Engineer: The target is the PqqA binding protein from Gammaproteobacteria: MSRKRIPQWRPGYRFQWEPAQEAFVLLYPEGMVRLNEGAGMIGELIDGQRSVAQIVAALANEFPDEDIGGDVDDFMQVAHEKHWLHFA

The starting nanobody is: QVQLVETGGGLVQPGGSLRLSCTASGFTVSKYEMNWVRQAPGKGLEWLSSINARGGITTYADSVKGRFTISRDNAKNTLYLQMNSLQPDDTAVYFCARSSFGGLAGDYAYWGQGTQVTVSS

Folding the sequences together gives this model.
């Protein structure tokens, strides 16, 4: 997946904090997916405006001693395959 | 190289307490969501508790809420599980695990080898 592409949640998917789960979730008509904290951090930056590269850069500022770029790429690939995201 | 080493398991009587430790190397514990998970004999993995990177917010499975406390010591790069009011059903191998970055809940990137806790008269 090219990091120049811009992710956006597909129609029908809602990214939000769920108090009952104490986690970020992805809601859709047939159910709910509970995300771990790292996926929640990525999801907070998915706004249809930031490219994958910009998301990686923003997270790298918070995690300077770790190479999280590969982890973000993996998330984007899985989310693409599961049809959670559209990429421009 | 990421490594997690659990210690502090052992034999304890019902009602007793133990504190488990998980010493991390190759990464900073406070920068990641960290978890305690156990596996009782003949059973699957059971998530017990998490402490997140942002804000140090702790969460617990209902089965251990009020009895177990997750914490961390950043100076020692160590995760802890304080276990009180232990019962025979708490007998298991206990693992610490670092969550994958960008996965579903329960998606763990790195595991320790585990430490045995046995609660028996």

Analyst: All structures and binding effects here are predictions, not measurements, and may be mistaken.

Engineer: Numbering sequentially along each chain, what does the binder's glycine 102 to leucine do in CDR3?

Analyst: The modelled interface deteriorates sharply. Gly102 lies lightly against the target's Asn36, Gly38, Ala39, Ile42 and Phe75. With leucine, no reliable binding arrangement emerges, so the cause is uncertain.

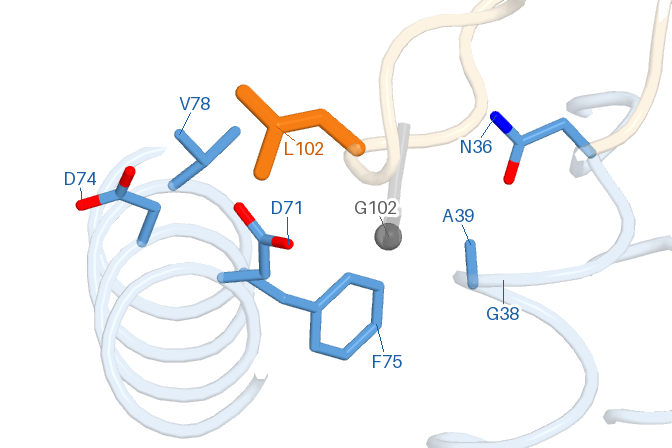
Glycine 102 to leucine near target Asn36, Ala39 and Phe75, with the old residue gray, the new orange and the target's blue. Here and below, any dashes link polar atoms that lie close in one sampled model; only those that persist from model to model count as bonds in the text.

Engineer: What about asparagine 52 to leucine in CDR2, with alanine 105 to proline in CDR3?

Analyst: The modelled interaction gets much stronger, making this the incumbent. Position 52 still rests against target Glu37. Proline, lacking an amide hydrogen, loses the backbone hydrogen bond to target Arg34 but packs against it and Leu35. Elsewhere, binder Arg98 gains a salt bridge to target Glu66, while binder Arg54 loses one to Glu62. Neither mutation can be credited alone.

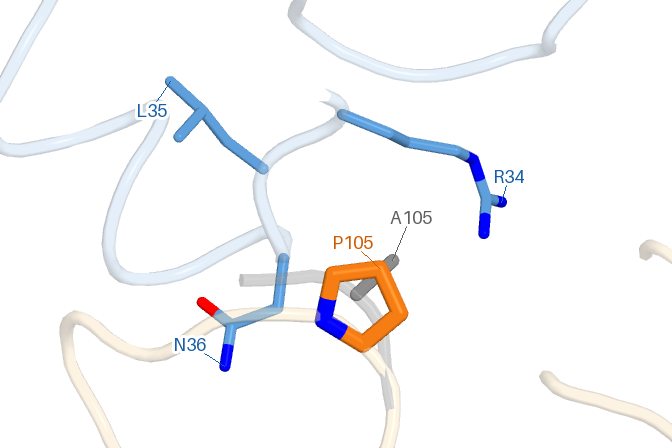
Alanine 105 to proline beside target Arg34, Leu35 and Asn36.

Engineer: And glycine 103 to asparagine in CDR3, with proline 105 to alanine?

Analyst: The modelled interface deteriorates greatly. Position 103 loses its backbone-to-backbone hydrogen bond with target Asn36, and alanine gives up proline's packing. Either loss could matter.

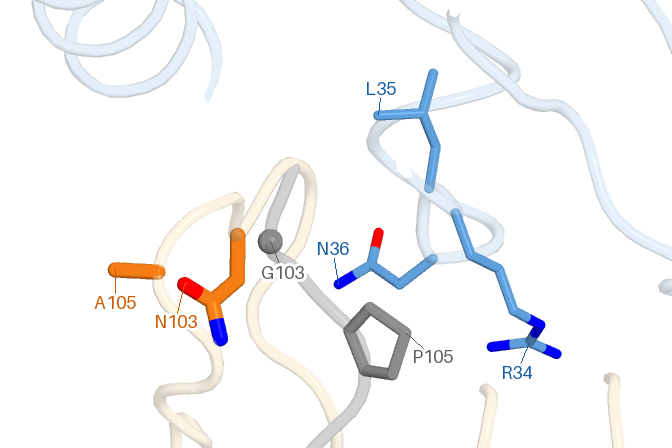
Glycine 103 to asparagine and proline 105 to alanine, with target Arg34, Leu35 and Asn36.

Engineer: How does glycine 103 to isoleucine fare?

Analyst: The modelled interaction gets weaker. Isoleucine reaches the target's hydrophobic Phe75, Val78 and Trp84, but that apparently cannot repay losing glycine's backbone hydrogen bonds to Asn36.

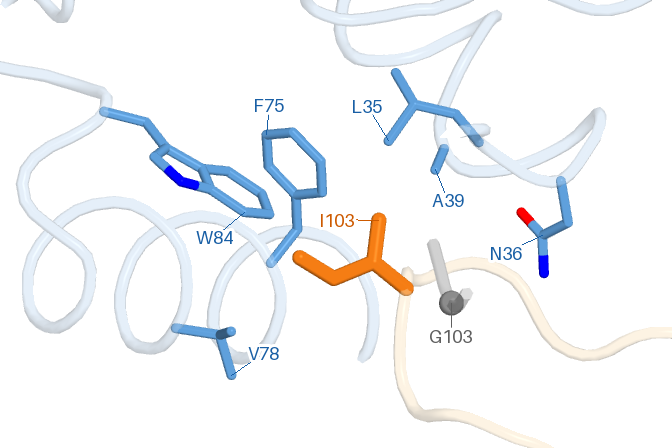
Glycine 103 to isoleucine among target Asn36, Phe75, Val78 and Trp84.

Engineer: What follows from leucine 52 to phenylalanine?

Analyst: The modelled interface deteriorates. Both residues touch target Glu37, but contacts shift elsewhere: despite some gains, binder Ile57 leaves target Trp17 and binder Arg98 loses its salt bridge. The larger ring may change how the binder sits.

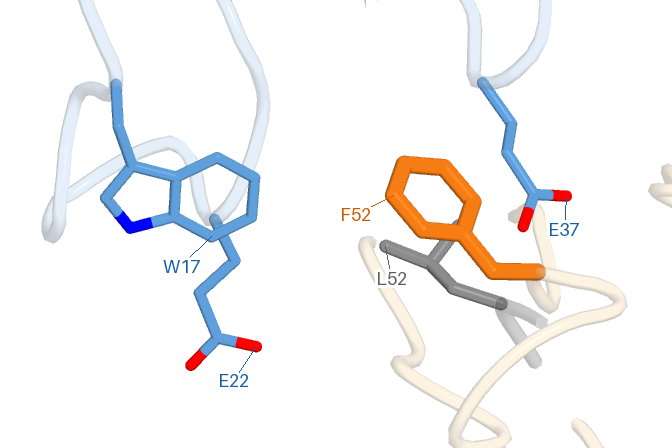
Leucine 52 to phenylalanine near target Trp17, Glu22 and Glu37.

Engineer: And phenylalanine 27 to arginine, in CDR1?

Analyst: The modelled interface improves, and the mutation is kept. Phenylalanine has no lasting target contact, whereas arginine grazes Asp65. Binder Lys31 and Arg54 also gain contacts with target Glu62. Positive charge plausibly suits this acidic stretch.

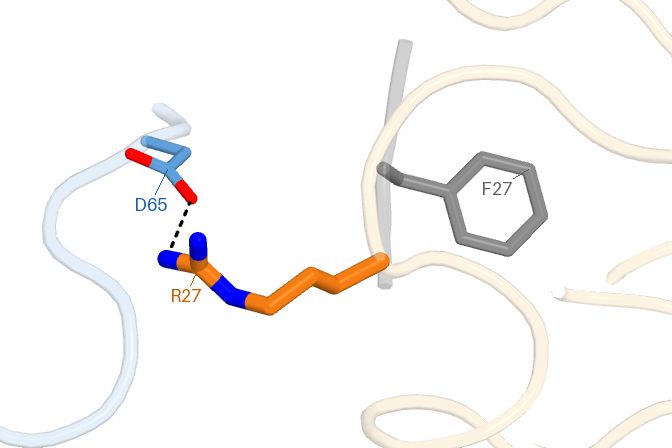
Phenylalanine 27 to arginine beside target Asp65.

Engineer: What does serine 99 to glutamine do in CDR3?

Analyst: The modelled interaction weakens. Glutamine hydrogen-bonds to target Asn36, which serine only brushes, but binder Pro105 comes away from target Arg34 and Leu35. Accommodating the longer side chain may displace the loop.

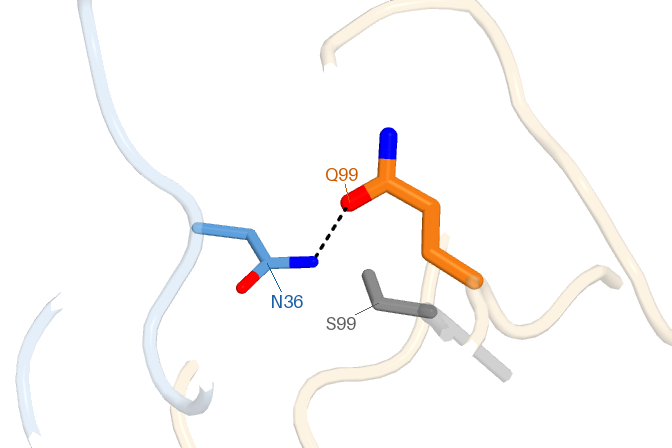
Serine 99 to glutamine beside target Asn36.

Engineer: And nearby, phenylalanine 101 to leucine?

Analyst: The modelled interaction gets much weaker. The ring spans the target's Gly38, Met41, Ile42, Leu59, Phe63, Ile68 and Asp71. Leucine loses Met41, Ile42 and Leu59, suggesting it underfills this largely hydrophobic pocket.

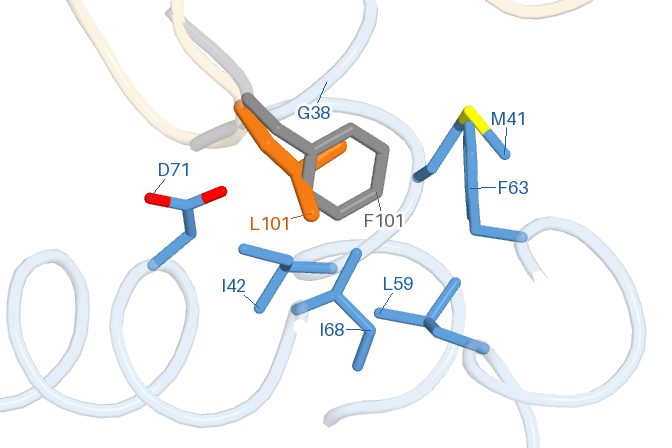
Phenylalanine 101 to leucine among target Met41, Ile42, Leu59 and Phe63.

Engineer: Suppose serine 99 to glutamine comes with glycine 102 to tyrosine?

Analyst: In that trial the modelled interface deteriorates. Tyrosine adds packing against target Ala39, Asp71, Asp74 and Phe75, and glutamine again bonds to Asn36. However, binder Ser100 loses its backbone bond to Asn36, and binder Pro105 its packing. Glutamine is unfavorable alone, so tyrosine's share is unclear.

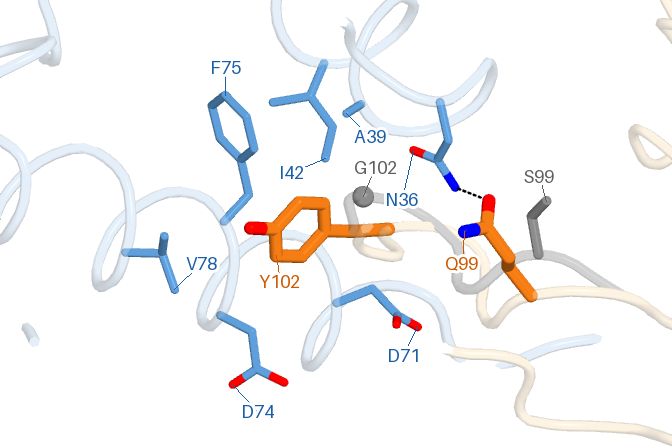
Serine 99 to glutamine and glycine 102 to tyrosine, with target Asn36, Asp71 and Phe75.

Engineer: What about leucine 104 to phenylalanine, also in CDR3?

Analyst: The modelled interaction gets stronger, giving a new incumbent. Leucine only skims the target, while phenylalanine settles against its Val33, Leu35, Val78 and Trp84. The broader ring probably covers this hydrophobic patch better.

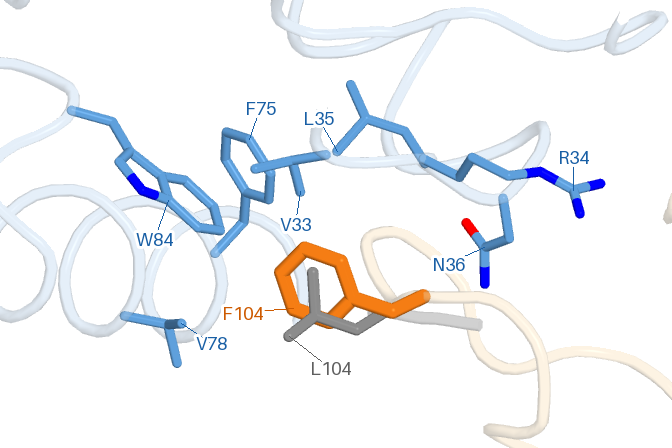
Leucine 104 to phenylalanine among target Val33, Leu35, Val78 and Trp84.

Engineer: And glycine 103 to threonine?

Analyst: The modelled interface deteriorates markedly. Threonine keeps the backbone bonds to target Asn36 and adds another hydrogen bond, so contacts don't explain it. The loop may need glycine's small size or backbone freedom.

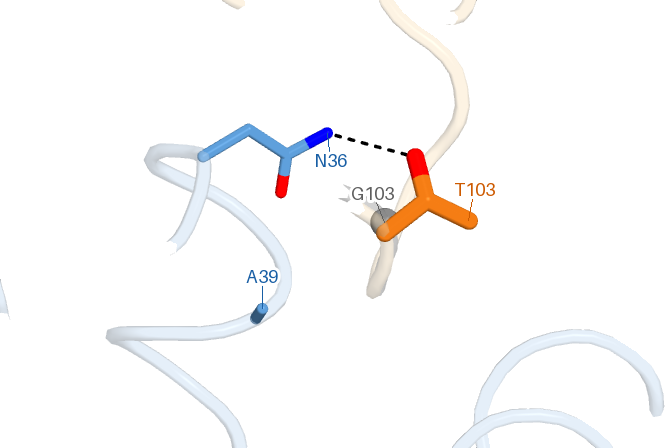
Glycine 103 to threonine near target Asn36 and Ala39.

Engineer: How about serine 99 to threonine?

Analyst: The modelled interaction becomes far weaker. Threonine gains a hydrogen bond to target Asn36, but binder Ser100 and Gly103 each lose a backbone bond to it. As with glutamine, the new bond seems to come with a rearranged loop.

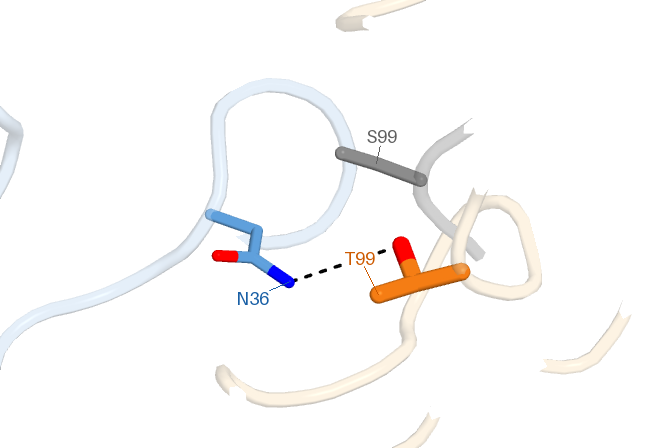
Serine 99 to threonine beside target Asn36.

Engineer: What does aspartate 107 to arginine do, later in CDR3?

Analyst: The modelled interface deteriorates severely. Aspartate's faint contact with target Asn36 disappears, binder Leu52 leaves target Trp17, and binder Pro105 leaves target Leu35. These modest losses explain little; the charge reversal might disturb the loop indirectly.

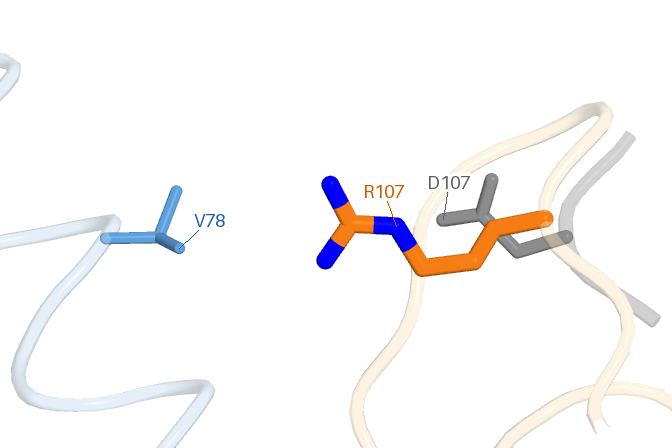
Aspartate 107 to arginine, with target Val78.

Engineer: And arginine 54 to serine, in CDR2?

Analyst: Here the modelled interaction gets weaker. The backbone bond to target Glu37 survives, but short, neutral serine loses the salt bridges to Glu44 and Glu62 and the packing against Met41. Both reach and charge probably matter.

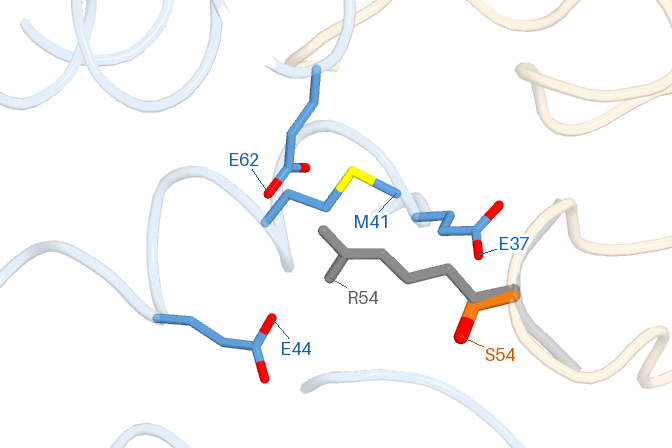
Arginine 54 to serine near target Glu37, Met41, Glu44 and Glu62.

Engineer: What about glutamate 33 to arginine in CDR1, with glycine 103 to tryptophan?

Analyst: The modelled interface deteriorates drastically. In the incumbent, these positions hydrogen-bond to target Glu37 and Asn36 respectively. The variant cannot be placed with confidence, and the two mutations' effects cannot be separated.

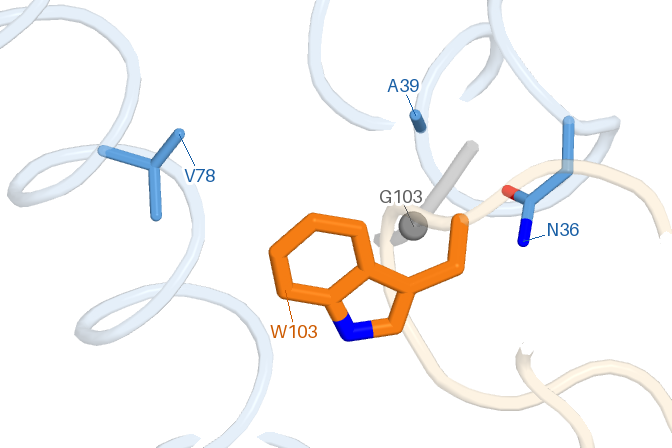
Glycine 103 to tryptophan, overlaid on the earlier design's pose, near target Asn36, Ala39 and Val78.

Engineer: And phenylalanine 101 to isoleucine with phenylalanine 104 to asparagine?

Analyst: Together they make the modelled interaction much weaker. Isoleucine retains only target Gly38 and Asp71, while polar asparagine abandons the patch around target Trp84. Losing so much hydrophobic packing is the likely cause.

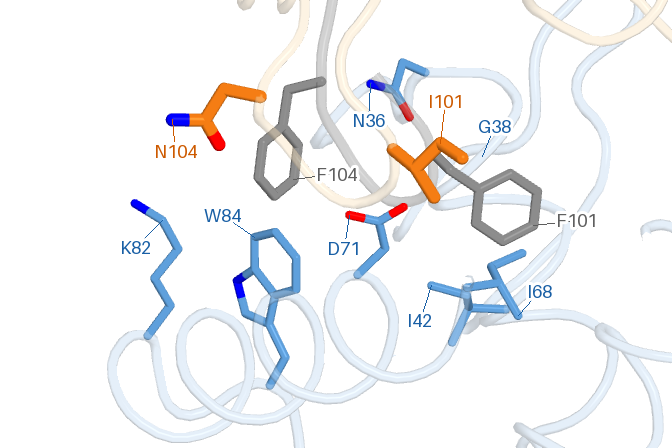
Phenylalanine 101 to isoleucine and phenylalanine 104 to asparagine, with target Gly38, Asp71 and Trp84.

Engineer: What of lysine 31 to tyrosine in CDR1, with leucine 52 to lysine?

Analyst: The modelled interface deteriorates steeply. Tyrosine trades a hydrogen bond to target Glu62's backbone for packing against Phe63 and Glu66. Binder Lys52 loses target Trp17 and forms no salt bridge with Glu37, while binder Ile57 and Thr59 also lose packing. Either mutation could be responsible.

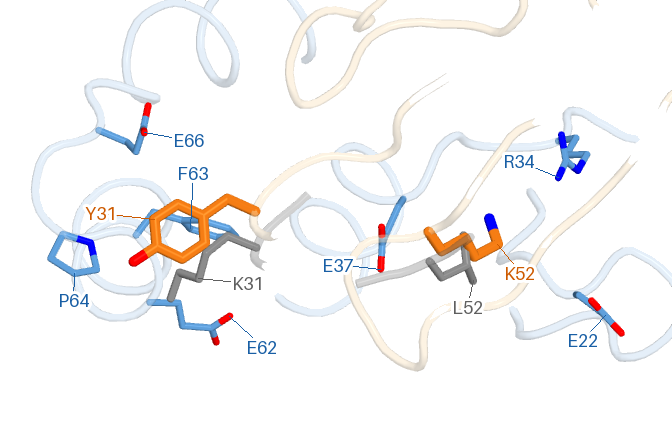
Lysine 31 to tyrosine and leucine 52 to lysine, with target Glu37, Glu62, Phe63 and Glu66.

Engineer: Which design is best overall?

Analyst: The incumbent carrying Arg27, Leu52, Phe104 and Pro105, whose modelled interaction is much stronger than the starting design's: QVQLVETGGGLVQPGGSLRLSCTASGRTVSKYEMNWVRQAPGKGLEWLSSILARGGITTYADSVKGRFTISRDNAKNTLYLQMNSLQPDDTAVYFCARSSFGGFPGDYAYWGQGTQVTVSS

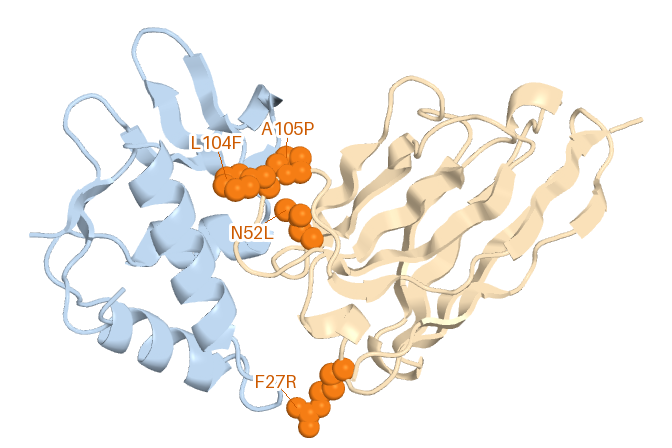
The final complex, with the target pale blue, the binder pale orange and side chains that differ from the start as orange spheres.

Engineer: What does this target want from a binder?

Analyst: The predictions favor two aromatic anchors in CDR3: Phe101 in the pocket lined by target Met41, Ile42 and Leu59, and Phe104 on the patch around target Trp84. Binder Ser100 and Gly103 hold target Asn36 through backbone hydrogen bonds. Arginines at binder positions 27 and 54 suit the target's acidic residues, and Leu52 and Pro105 are favored as a pair.

They argue against smaller side chains at the anchors, replacing Gly102 or Gly103, enlarging Ser99, phenylalanine at 52 and arginine at 107. An added contact is a poor trade when it unsettles those the loop already makes.